Nanobody variants against a Micromonospora carrier domain

The target is a carrier domain-containing protein from Micromonospora.

Target sequence: MTGLPEPTGLHEPVAAILRDEVLAAVLPGLDVQPTANLFESGADSLALIRLVNRANRVFEVEVDAAAFFQQPTSDVLTRLVVDQLQGGTGPGAAQ

Starting nanobody, numbered sequentially along the chain: QVQLVESGGGMVQPGGSLRLSCAASGFTVGENIMSWVRRAPGKGPEWVSTISAGVGKIYYADSVKGRFTISRDNAKNTLYLQMNSLKPEDTALYYCARLRRRGPGEPSGIYWGQGTQVTVSS

Structure prediction before any mutation:
Amino acid sequence: MTGLPEPTGLHEPVAAILRDEVLAAVLPGLDVQPTANLFESGADSLALIRLVNRANRVFEVEVDAAAFFQQPTSDVLTRLVVDQLQGGTGPGAAQ
Amino acid sequence: QVQLVESGGGMVQPGGSLRLSCAASGFTVGENIMSWVRRAPGKGPEWVSTISAGVGKIYYADSVKGRFTISRDNAKNTLYLQMNSLKPEDTALYYCARLRRRGPGEPSGIYWGQGTQVTVSS
Repeated sequence: MTGLPEPTGLHEPVAAILRDEVLAAVLPGLDVQPTANLFESGADSLALIRLVNRANRVFEVEVDAAAFFQQPTSDVLTRLVVDQLQGGTGPGAAQ
Repeated sequence: QVQLVESGGGMVQPGGSLRLSCAASGFTVGENIMSWVRRAPGKGPEWVSTISAGVGKIYYADSVKGRFTISRDNAKNTLYLQMNSLKPEDTALYYCARLRRRGPGEPSGIYWGQGTQVTVSS
């Protein structure tokens, strides 16, 4: 029986930190599902940029804001951060 | 190189307490995001708690809030998880993990220990 982590093991801790330290700080009072489009939920373009900047600071990563803007949900932001932590690998990584 | 060694697991009855330790080497615990993650039999990893770098902001999964306390001792380079009011659903292999951006030449920025077993049964 292996003790090695599976790729999805990072999603939950990253999502929790993003919710509590990033989303709550930039968009106080906005309570949305992880799949909800933040732009359609009341965030403007500046707020979306601030989400990326704060996520990058909190996790010490370099998430591409353009990638987040294509589908600006907390799920997508979570995946982008996880990719940075595990490392974008191989051809086609948009980092 | 980077190494994480978990200890302190064991068998306890529901309502009991355990304190897990994670001795780190090859890096400084206080300068890194450190997490506890658990893996119940037949399930994928479930995040438990995180302490951030620097001032050490603390985060818990909803399932453990109020029962578990993460802490660290930077002088001993050790991470701890105090687990109180244990329930059968807390039964799992507990790992400590370092989360940081992958550096040049590293296969991953995430390092895991071998885990320590916690079993809660009546």

All structures and effects on binding below are computed predictions, presumably sensible estimates but not measurements.

1. Problem: The starting nanobody is the first template, and its CDR3 residue Leu99 rests against target Leu10. What does L99Q do? Solution: The swap is expected to reduce affinity and is dropped. The variant cannot be placed reliably on the target, but a polar amide is plausibly a poor partner for leucine.

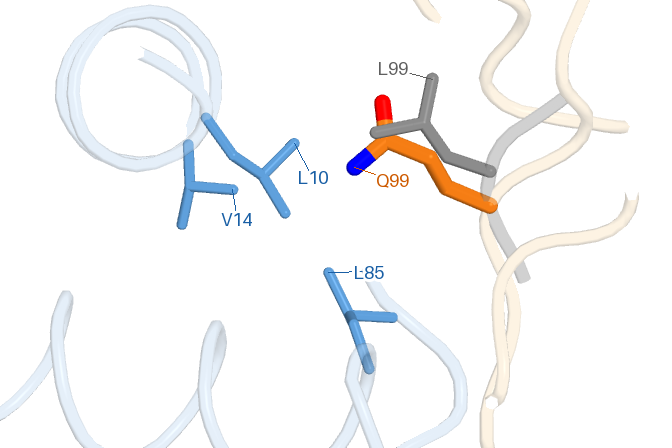
L99Q near target Leu10, Val14 and Leu85, with the old side chain gray, the new one orange and target residues blue. Only one of the repeated predictions is pictured each time, with dashes for its possible hydrogen bonds; the text goes by what most predictions agree on, which may be fewer bonds.

2. Problem: Binder Pro107, in CDR3, only grazes target Gln86. Does P107I matter? Solution: Computed binding is essentially unchanged, and proline stays. Isoleucine makes the same marginal contact, so its hydrophobic side chain probably finds little to bury.

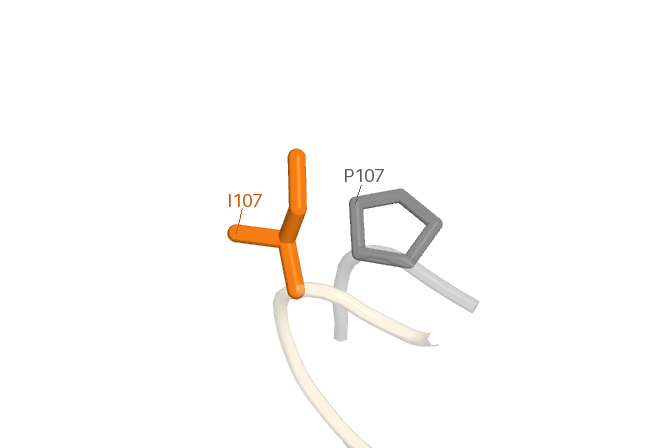
P107I, with no target residue close enough to draw.

3. Problem: Binder Arg101, in CDR3, lies against target Val61 and forms a salt bridge with Glu62. How does R101Q fare? Solution: It is about level by the score, so the template stands. Glutamine cannot form a salt bridge, and without a dependable pose the lack of a penalty goes unexplained.

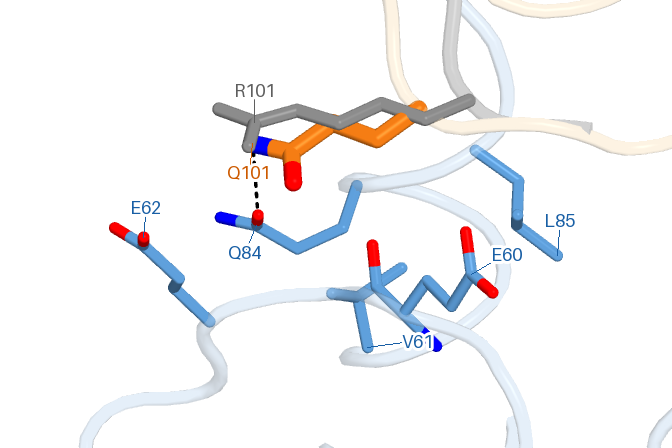
R101Q near target Glu60, Val61 and Glu62.

4. Problem: What if L99E puts an acid where binder Leu99 meets target Leu10? Solution: Computed binding goes down, and leucine is retained. The pose is uncertain, but glutamate and glutamine together suggest that this spot prefers a nonpolar side chain.

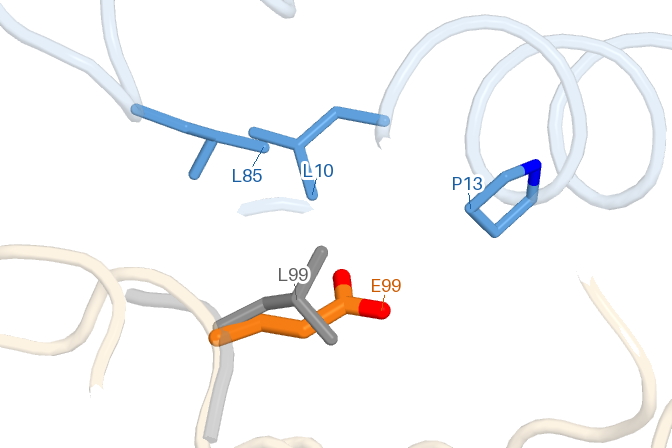
L99E laid onto the template's pose, near target Leu10, Pro13 and Leu85.

5. Problem: Binder Lys57, in CDR2, forms a salt bridge with target Glu21. What follows from K57R? Solution: The swap is expected to enhance affinity greatly, and this variant becomes the template. Arg57 lies against both Asp20 and Glu21 of the target. Binder Ser52 gains a hydrogen bond to Glu21 and binder Arg39 reaches target Pro5, while binder Ile110 leaves target Gln86. Since the charge is unchanged, the benefit may come from how a flat hydrogen-bonding group settles beside the acids.

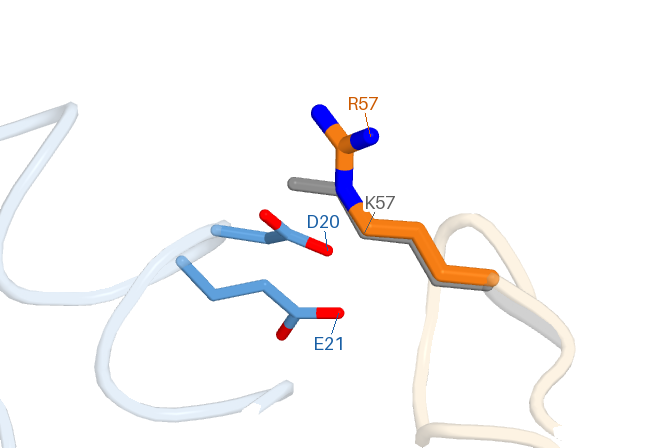
K57R near target Asp20 and Glu21, with the earlier binder laid onto the variant's pose.

6. Problem: Binder Ser52, in CDR2, touches target Ile17 and hydrogen-bonds to Glu21. What is the effect of S52R? Solution: It is expected to hurt badly and is discarded. No reliable pose emerges. Arginine is probably too large for the space serine occupies, even with an acid nearby.

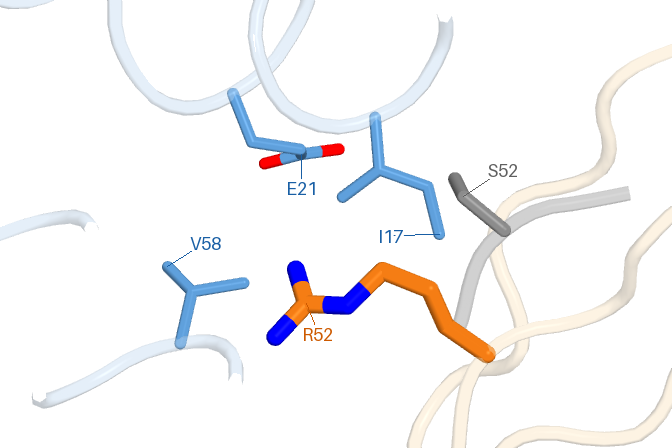
S52R near target Ile17, Glu21 and Val58.

7. Problem: Binder Tyr59, in CDR2, covers target Ala16 and Ile17 and hydrogen-bonds to Asp20. How does Y59W compare? Solution: The variant is inferior by the score, so tyrosine stays. Tryptophan keeps those contacts and adds target Glu21, and binder Ile110 meets target Leu85. However, binder Ser52 and Pro45 lose hydrogen bonds to target Glu21 and Thr8, and binder Arg39 leaves target Pro5. The larger ring may nudge the rest of the interface out of place.

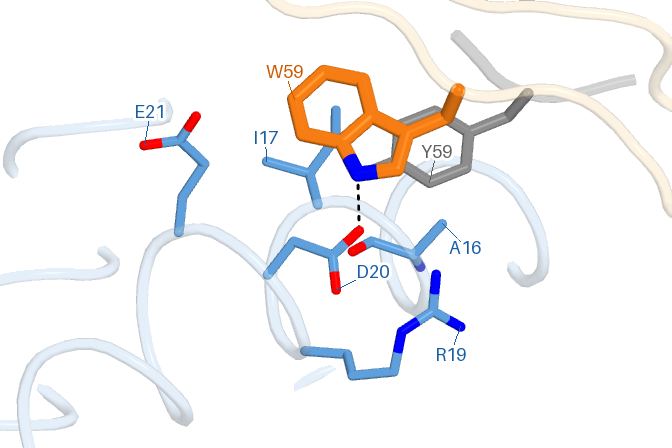
Y59W near target Ala16, Ile17, Asp20 and Glu21.

8. Problem: Binder Ser108, in CDR3, brushes target Leu85 and Gln86. What does S108R bring? Solution: Computed binding goes up, and the swap joins the template. Arg108 has no stable partner, and binder Arg39 loses touch with target Pro5, so the contacts do not explain the gain.

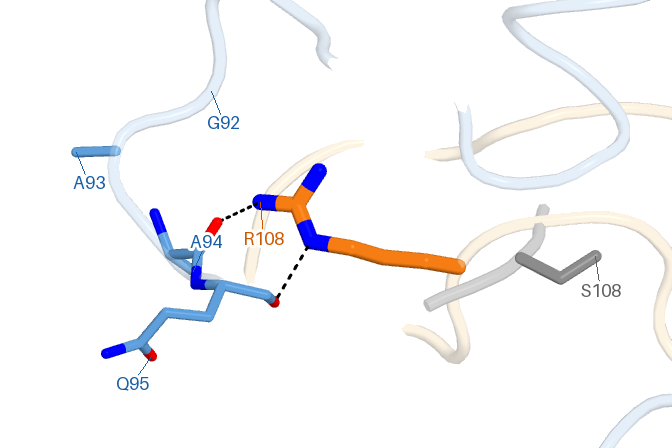
S108R near target Gly92, Ala93, Ala94 and Gln95, with the earlier binder laid onto the variant's pose.

9. Problem: In this template, Arg57 touches target Asp20 and forms a salt bridge with Glu21. Binder Arg101 meets target Val61 and hydrogen-bonds to Gln84, and binder Arg102 grazes target Glu60. Binder Ile110 sits against target Leu10 and Leu85, sharing a backbone hydrogen bond with the latter. What do R57N, R101P, R102P and I110E do together? Solution: They are expected to reduce affinity sharply, and none is kept. Asn57 hydrogen-bonds to target Glu21, Pro101 meets Glu60 and Val61, Pro102 meets Gly87, and Glu110 has no lasting contact. The pose shifts: binder Tyr59 moves its hydrogen bond from Asp20 to Glu21, Ser52 leaves target Ile17, and Pro45 loses its backbone bond to target Thr8. A stiffened loop or the lost hydrophobic contact could be responsible, but no single swap can be blamed.

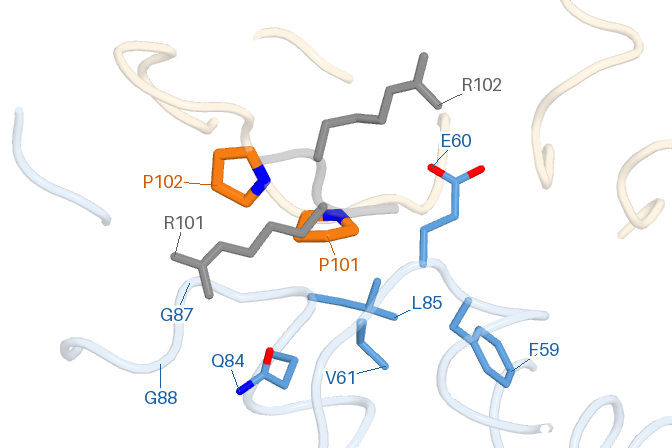
R101P and R102P near target Glu60, Val61, Gln84 and Gly87.

10. Problem: Binder Arg100, in CDR3, forms a salt bridge with target Glu60. What happens with R100Y? Solution: The swap is expected to hurt and is set aside. Tyrosine only skims target Glu60 and Leu85, so it seems to bring a bulky ring with nothing to offset the lost pairing.

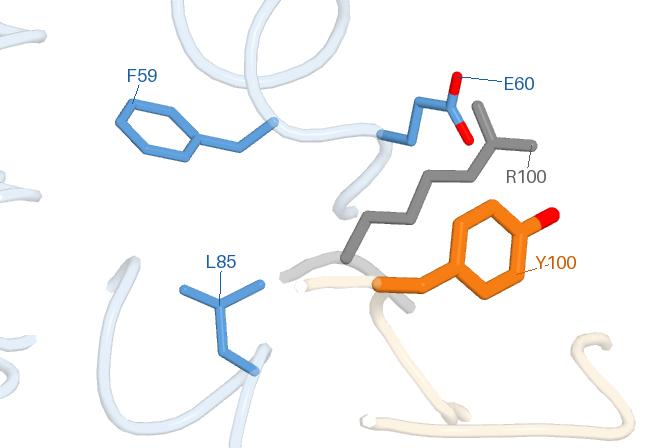
R100Y near target Phe59, Glu60 and Leu85.

11. Problem: Binder Arg57 contacts target Asp20 and pairs with the charge of Glu21. What does R57N do alone? Solution: Predicted affinity holds about steady, and the template keeps arginine. Asn57 hydrogen-bonds to Glu21, suggesting that a well-placed donor can serve here without a positive charge. The drop in round 9 therefore probably involves the CDR3 swaps.

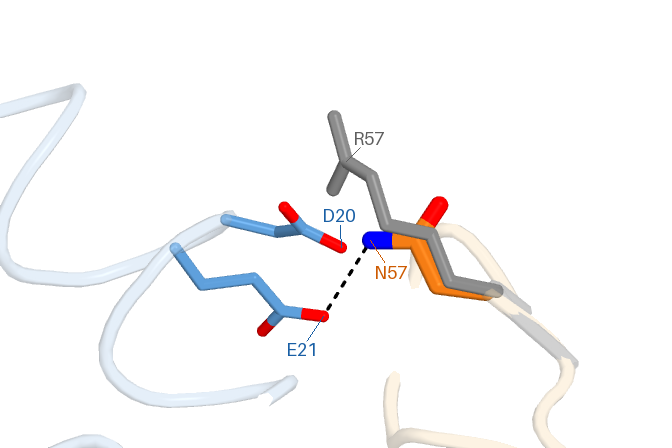
R57N near target Asp20 and Glu21.

12. Problem: How does the design respond when R100V replaces the binder arginine paired with target Glu60? Solution: Computed binding goes down steeply, and the template is unchanged. Val100 rests on target Phe59 and binder Leu99 gains target Leu85, while binder Trp112 loses target Leu4. Besides removing the salt bridge, valine branches close to the backbone and may constrain the loop unfavorably.

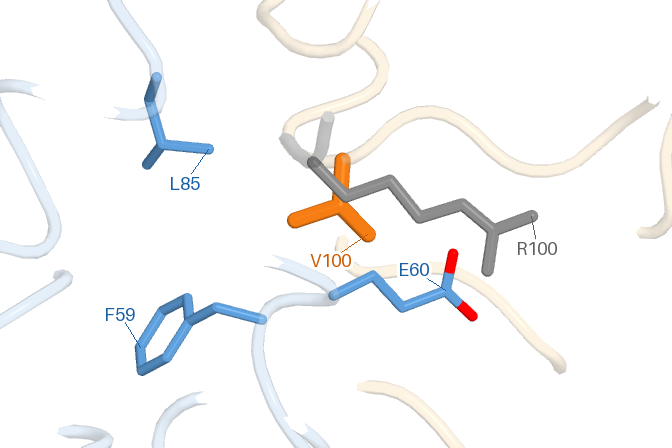
R100V near target Phe59, Glu60 and Leu85.

13. Problem: Binder Ile33, in CDR1, nestles against target Ile17 and Phe59. What comes of I33L? Solution: The variant is far inferior by the score and is dropped. Its placement is uncertain. Leucine matches isoleucine in size and is similarly hydrophobic, so this patch appears sensitive to shape.

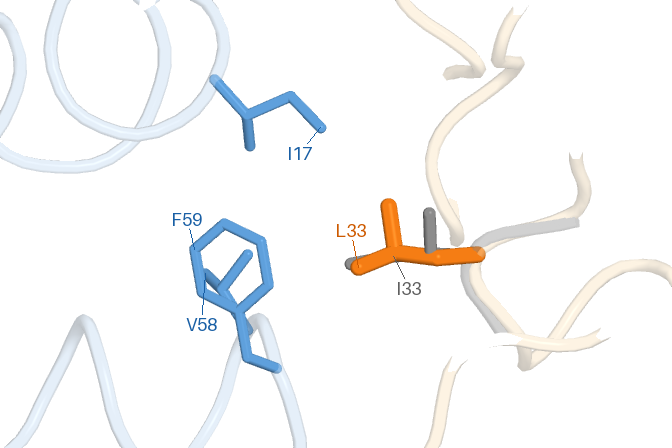
I33L near target Ile17, Val58 and Phe59.

14. Problem: Binder Arg57 and Arg100 pair with target Glu21 and Glu60, Arg101 contacts target Val61 and Gln84, and Ile110 contacts target Leu10 and Leu85. What is the joint effect of R57N, R100G, R101L and I110D? Solution: The set is expected to reduce affinity and is not adopted. Asn57 hydrogen-bonds to Glu21, but the others make only glancing target contacts: Gly100 with Phe59 and Leu85, Leu101 with Glu60 and Leu85, and Asp110 with Met1. A looser CDR3 is a plausible cause, though its swaps are not separated here.

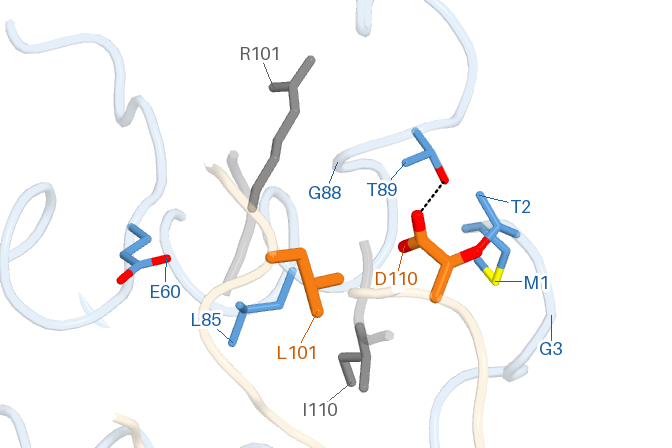
I110D and R101L near target Met1, Glu60 and Leu85.

15. Problem: Binder Gly109, in CDR3, lightly touches target Leu85 and Gly87. Where does G109N lead? Solution: It is expected to hurt severely, so glycine remains. Asn109 leans on Leu85 and hydrogen-bonds to the target backbone at Gln84 and Leu85. Elsewhere, binder Arg57 loses its salt bridge to Glu21, although binder Asp62 also escapes the like charge of target Glu12. The new local bonds may come at the cost of a loop shape that glycine permits.

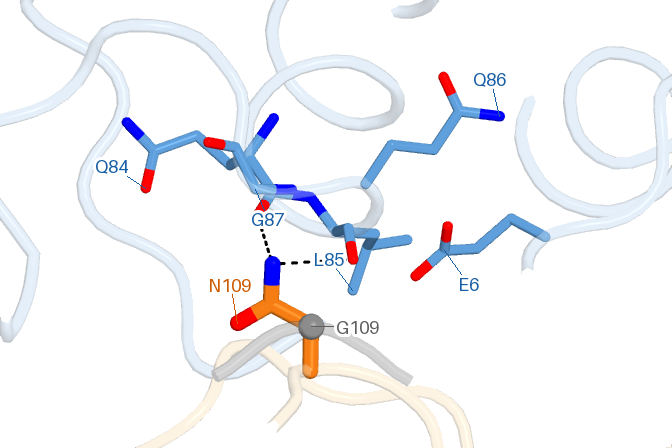
G109N near target Gln84, Leu85, Gln86 and Gly87.

16. Problem: Binder Ile33 touches target Ile17 and Phe59, Arg100 pairs with target Glu60, Arg101 meets target Val61 and Gln84, and Arg108 has no regular partner. How do I33V, R100L, R101Q and R108Y fare together? Solution: Computed binding goes far down, and all are discarded. There is no trustworthy pose to interpret. Round 13 makes the Ile33 swap a suspect, but any of them could contribute.

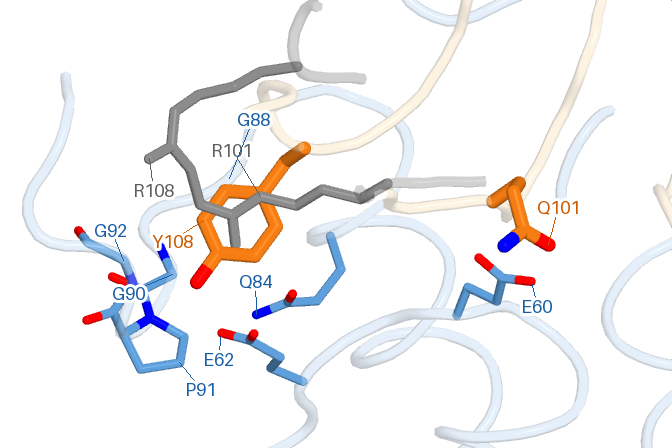
R101Q and R108Y laid onto the template's pose, near target Glu60, Glu62, Gln84 and Pro91.

17. Problem: What if I33Y places a ring where binder Ile33 meets target Ile17 and Phe59? Solution: This is expected to reduce affinity greatly, and isoleucine stays. No clear pose is predicted. As with leucine, the likely trouble is a shape that does not match the patch, here with added bulk.

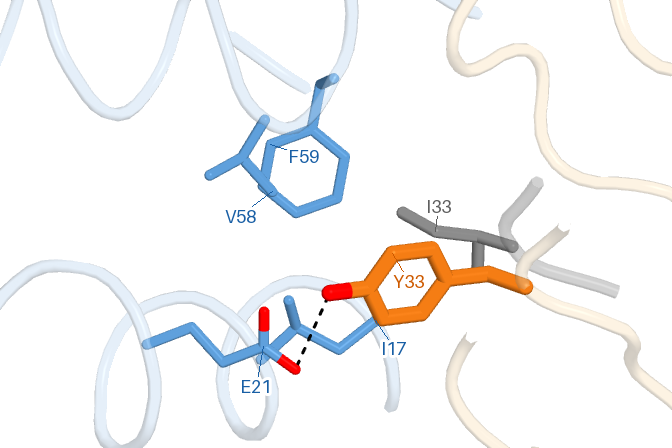
I33Y near target Ile17, Glu21, Val58 and Phe59.

18. Problem: Binder Arg108 holds no steady contact with the target. Does R108G change anything? Solution: The two designs are comparable by the score, so the template stands. Gly108 skims target residues Gln86 through Thr89. Binder Tyr95 reaches target Gly92, while binder Ile110 gains a backbone hydrogen bond with target Thr89, which binder Tyr111 also touches. The arginine side chain itself seems dispensable.

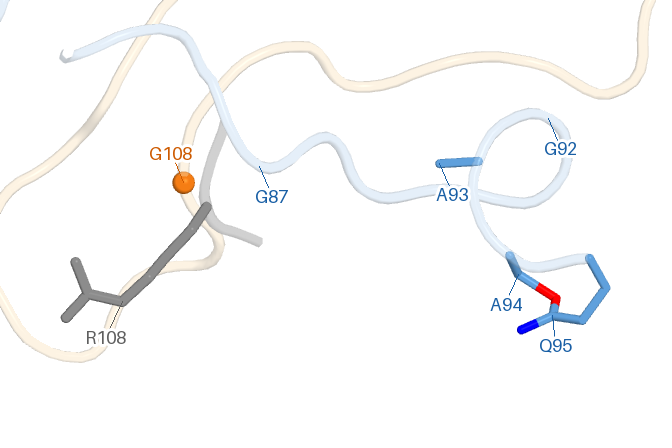
R108G near target Gly87, Gly92, Ala93, Ala94 and Gln95.

19. Problem: Binder Arg57 and Arg100 form salt bridges with target Glu21 and Glu60, while Ile58, in CDR2, and Arg108 lack stable partners. What results from R57N, I58T, R100G and R108S? Solution: The combination is superior by the score and becomes the template. Asn57 hydrogen-bonds to Glu21, Thr58 has no steady contact, and Gly100 grazes target Phe59, Glu60 and Leu85. Ser108 touches target Val61 and hydrogen-bonds to the backbone of Glu60 and Gly88. Binder Arg101 gains a backbone hydrogen bond to Glu60, Trp112 reaches target Thr89, and Leu99 moves from target Leu10 to Leu85. Glycine may let CDR3 resettle and offset its lost salt bridge, but the credit belongs to the whole set.

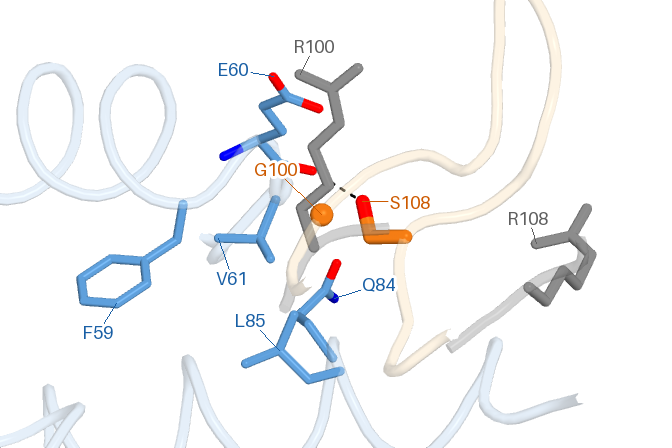
R108S and R100G near target Phe59, Glu60, Val61 and Leu85, with the earlier binder laid onto the variant's pose.

The round 19 design is the best overall, with a confidently modelled interface and computed binding far above that of the start. Because position 108 returns to serine, its net swaps are K57N, I58T and R100G.

Final sequence: QVQLVESGGGMVQPGGSLRLSCAASGFTVGENIMSWVRRAPGKGPEWVSTISAGVGNTYYADSVKGRFTISRDNAKNTLYLQMNSLKPEDTALYYCARLGRRGPGEPSGIYWGQGTQVTVSS

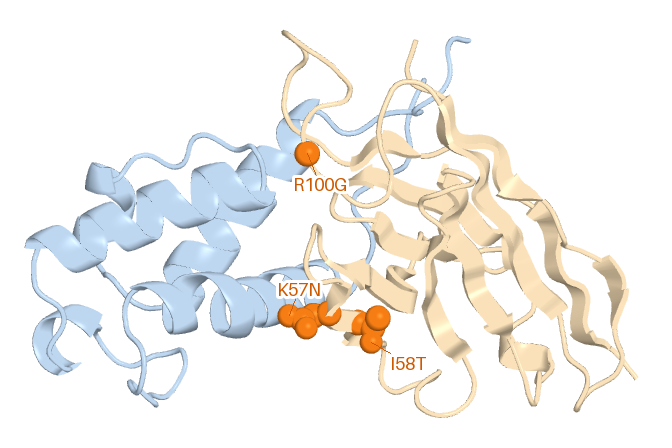
The whole final complex, with the target pale blue, the binder pale orange and side chains that differ from the start as orange spheres.

Against this target, the predictions favor closely fitted hydrophobic contacts. Binder position 33 prefers isoleucine against target Ile17, Val58 and Phe59, and position 99 prefers leucine to a polar residue near target Leu10 and Leu85. Binder Ile110 covers target Pro7, Leu10 and Thr89 and seems worth keeping, though it is replaced only in combinations.

At target Asp20 and Glu21, they favor hydrogen-bond donors of suitable size in CDR2: a small serine at 52, asparagine or arginine at 57, and tyrosine at 59. Binder Pro45, Trp47, Tyr111 and Trp112, never varied here, hold the target's loops through packing and hydrogen bonds to its backbone. In CDR3, glycine is favored at 109, and position 100 suits either arginine paired with target Glu60 or glycine alongside the other round 19 swaps.

The predictions argue against extra bulk at binder positions 52, 59 and 109, a different shape at 33, tyrosine or valine at 100, and, less certainly, acids at 110. They also give no automatic reward for a new local contact, which can come with losses elsewhere in the interface.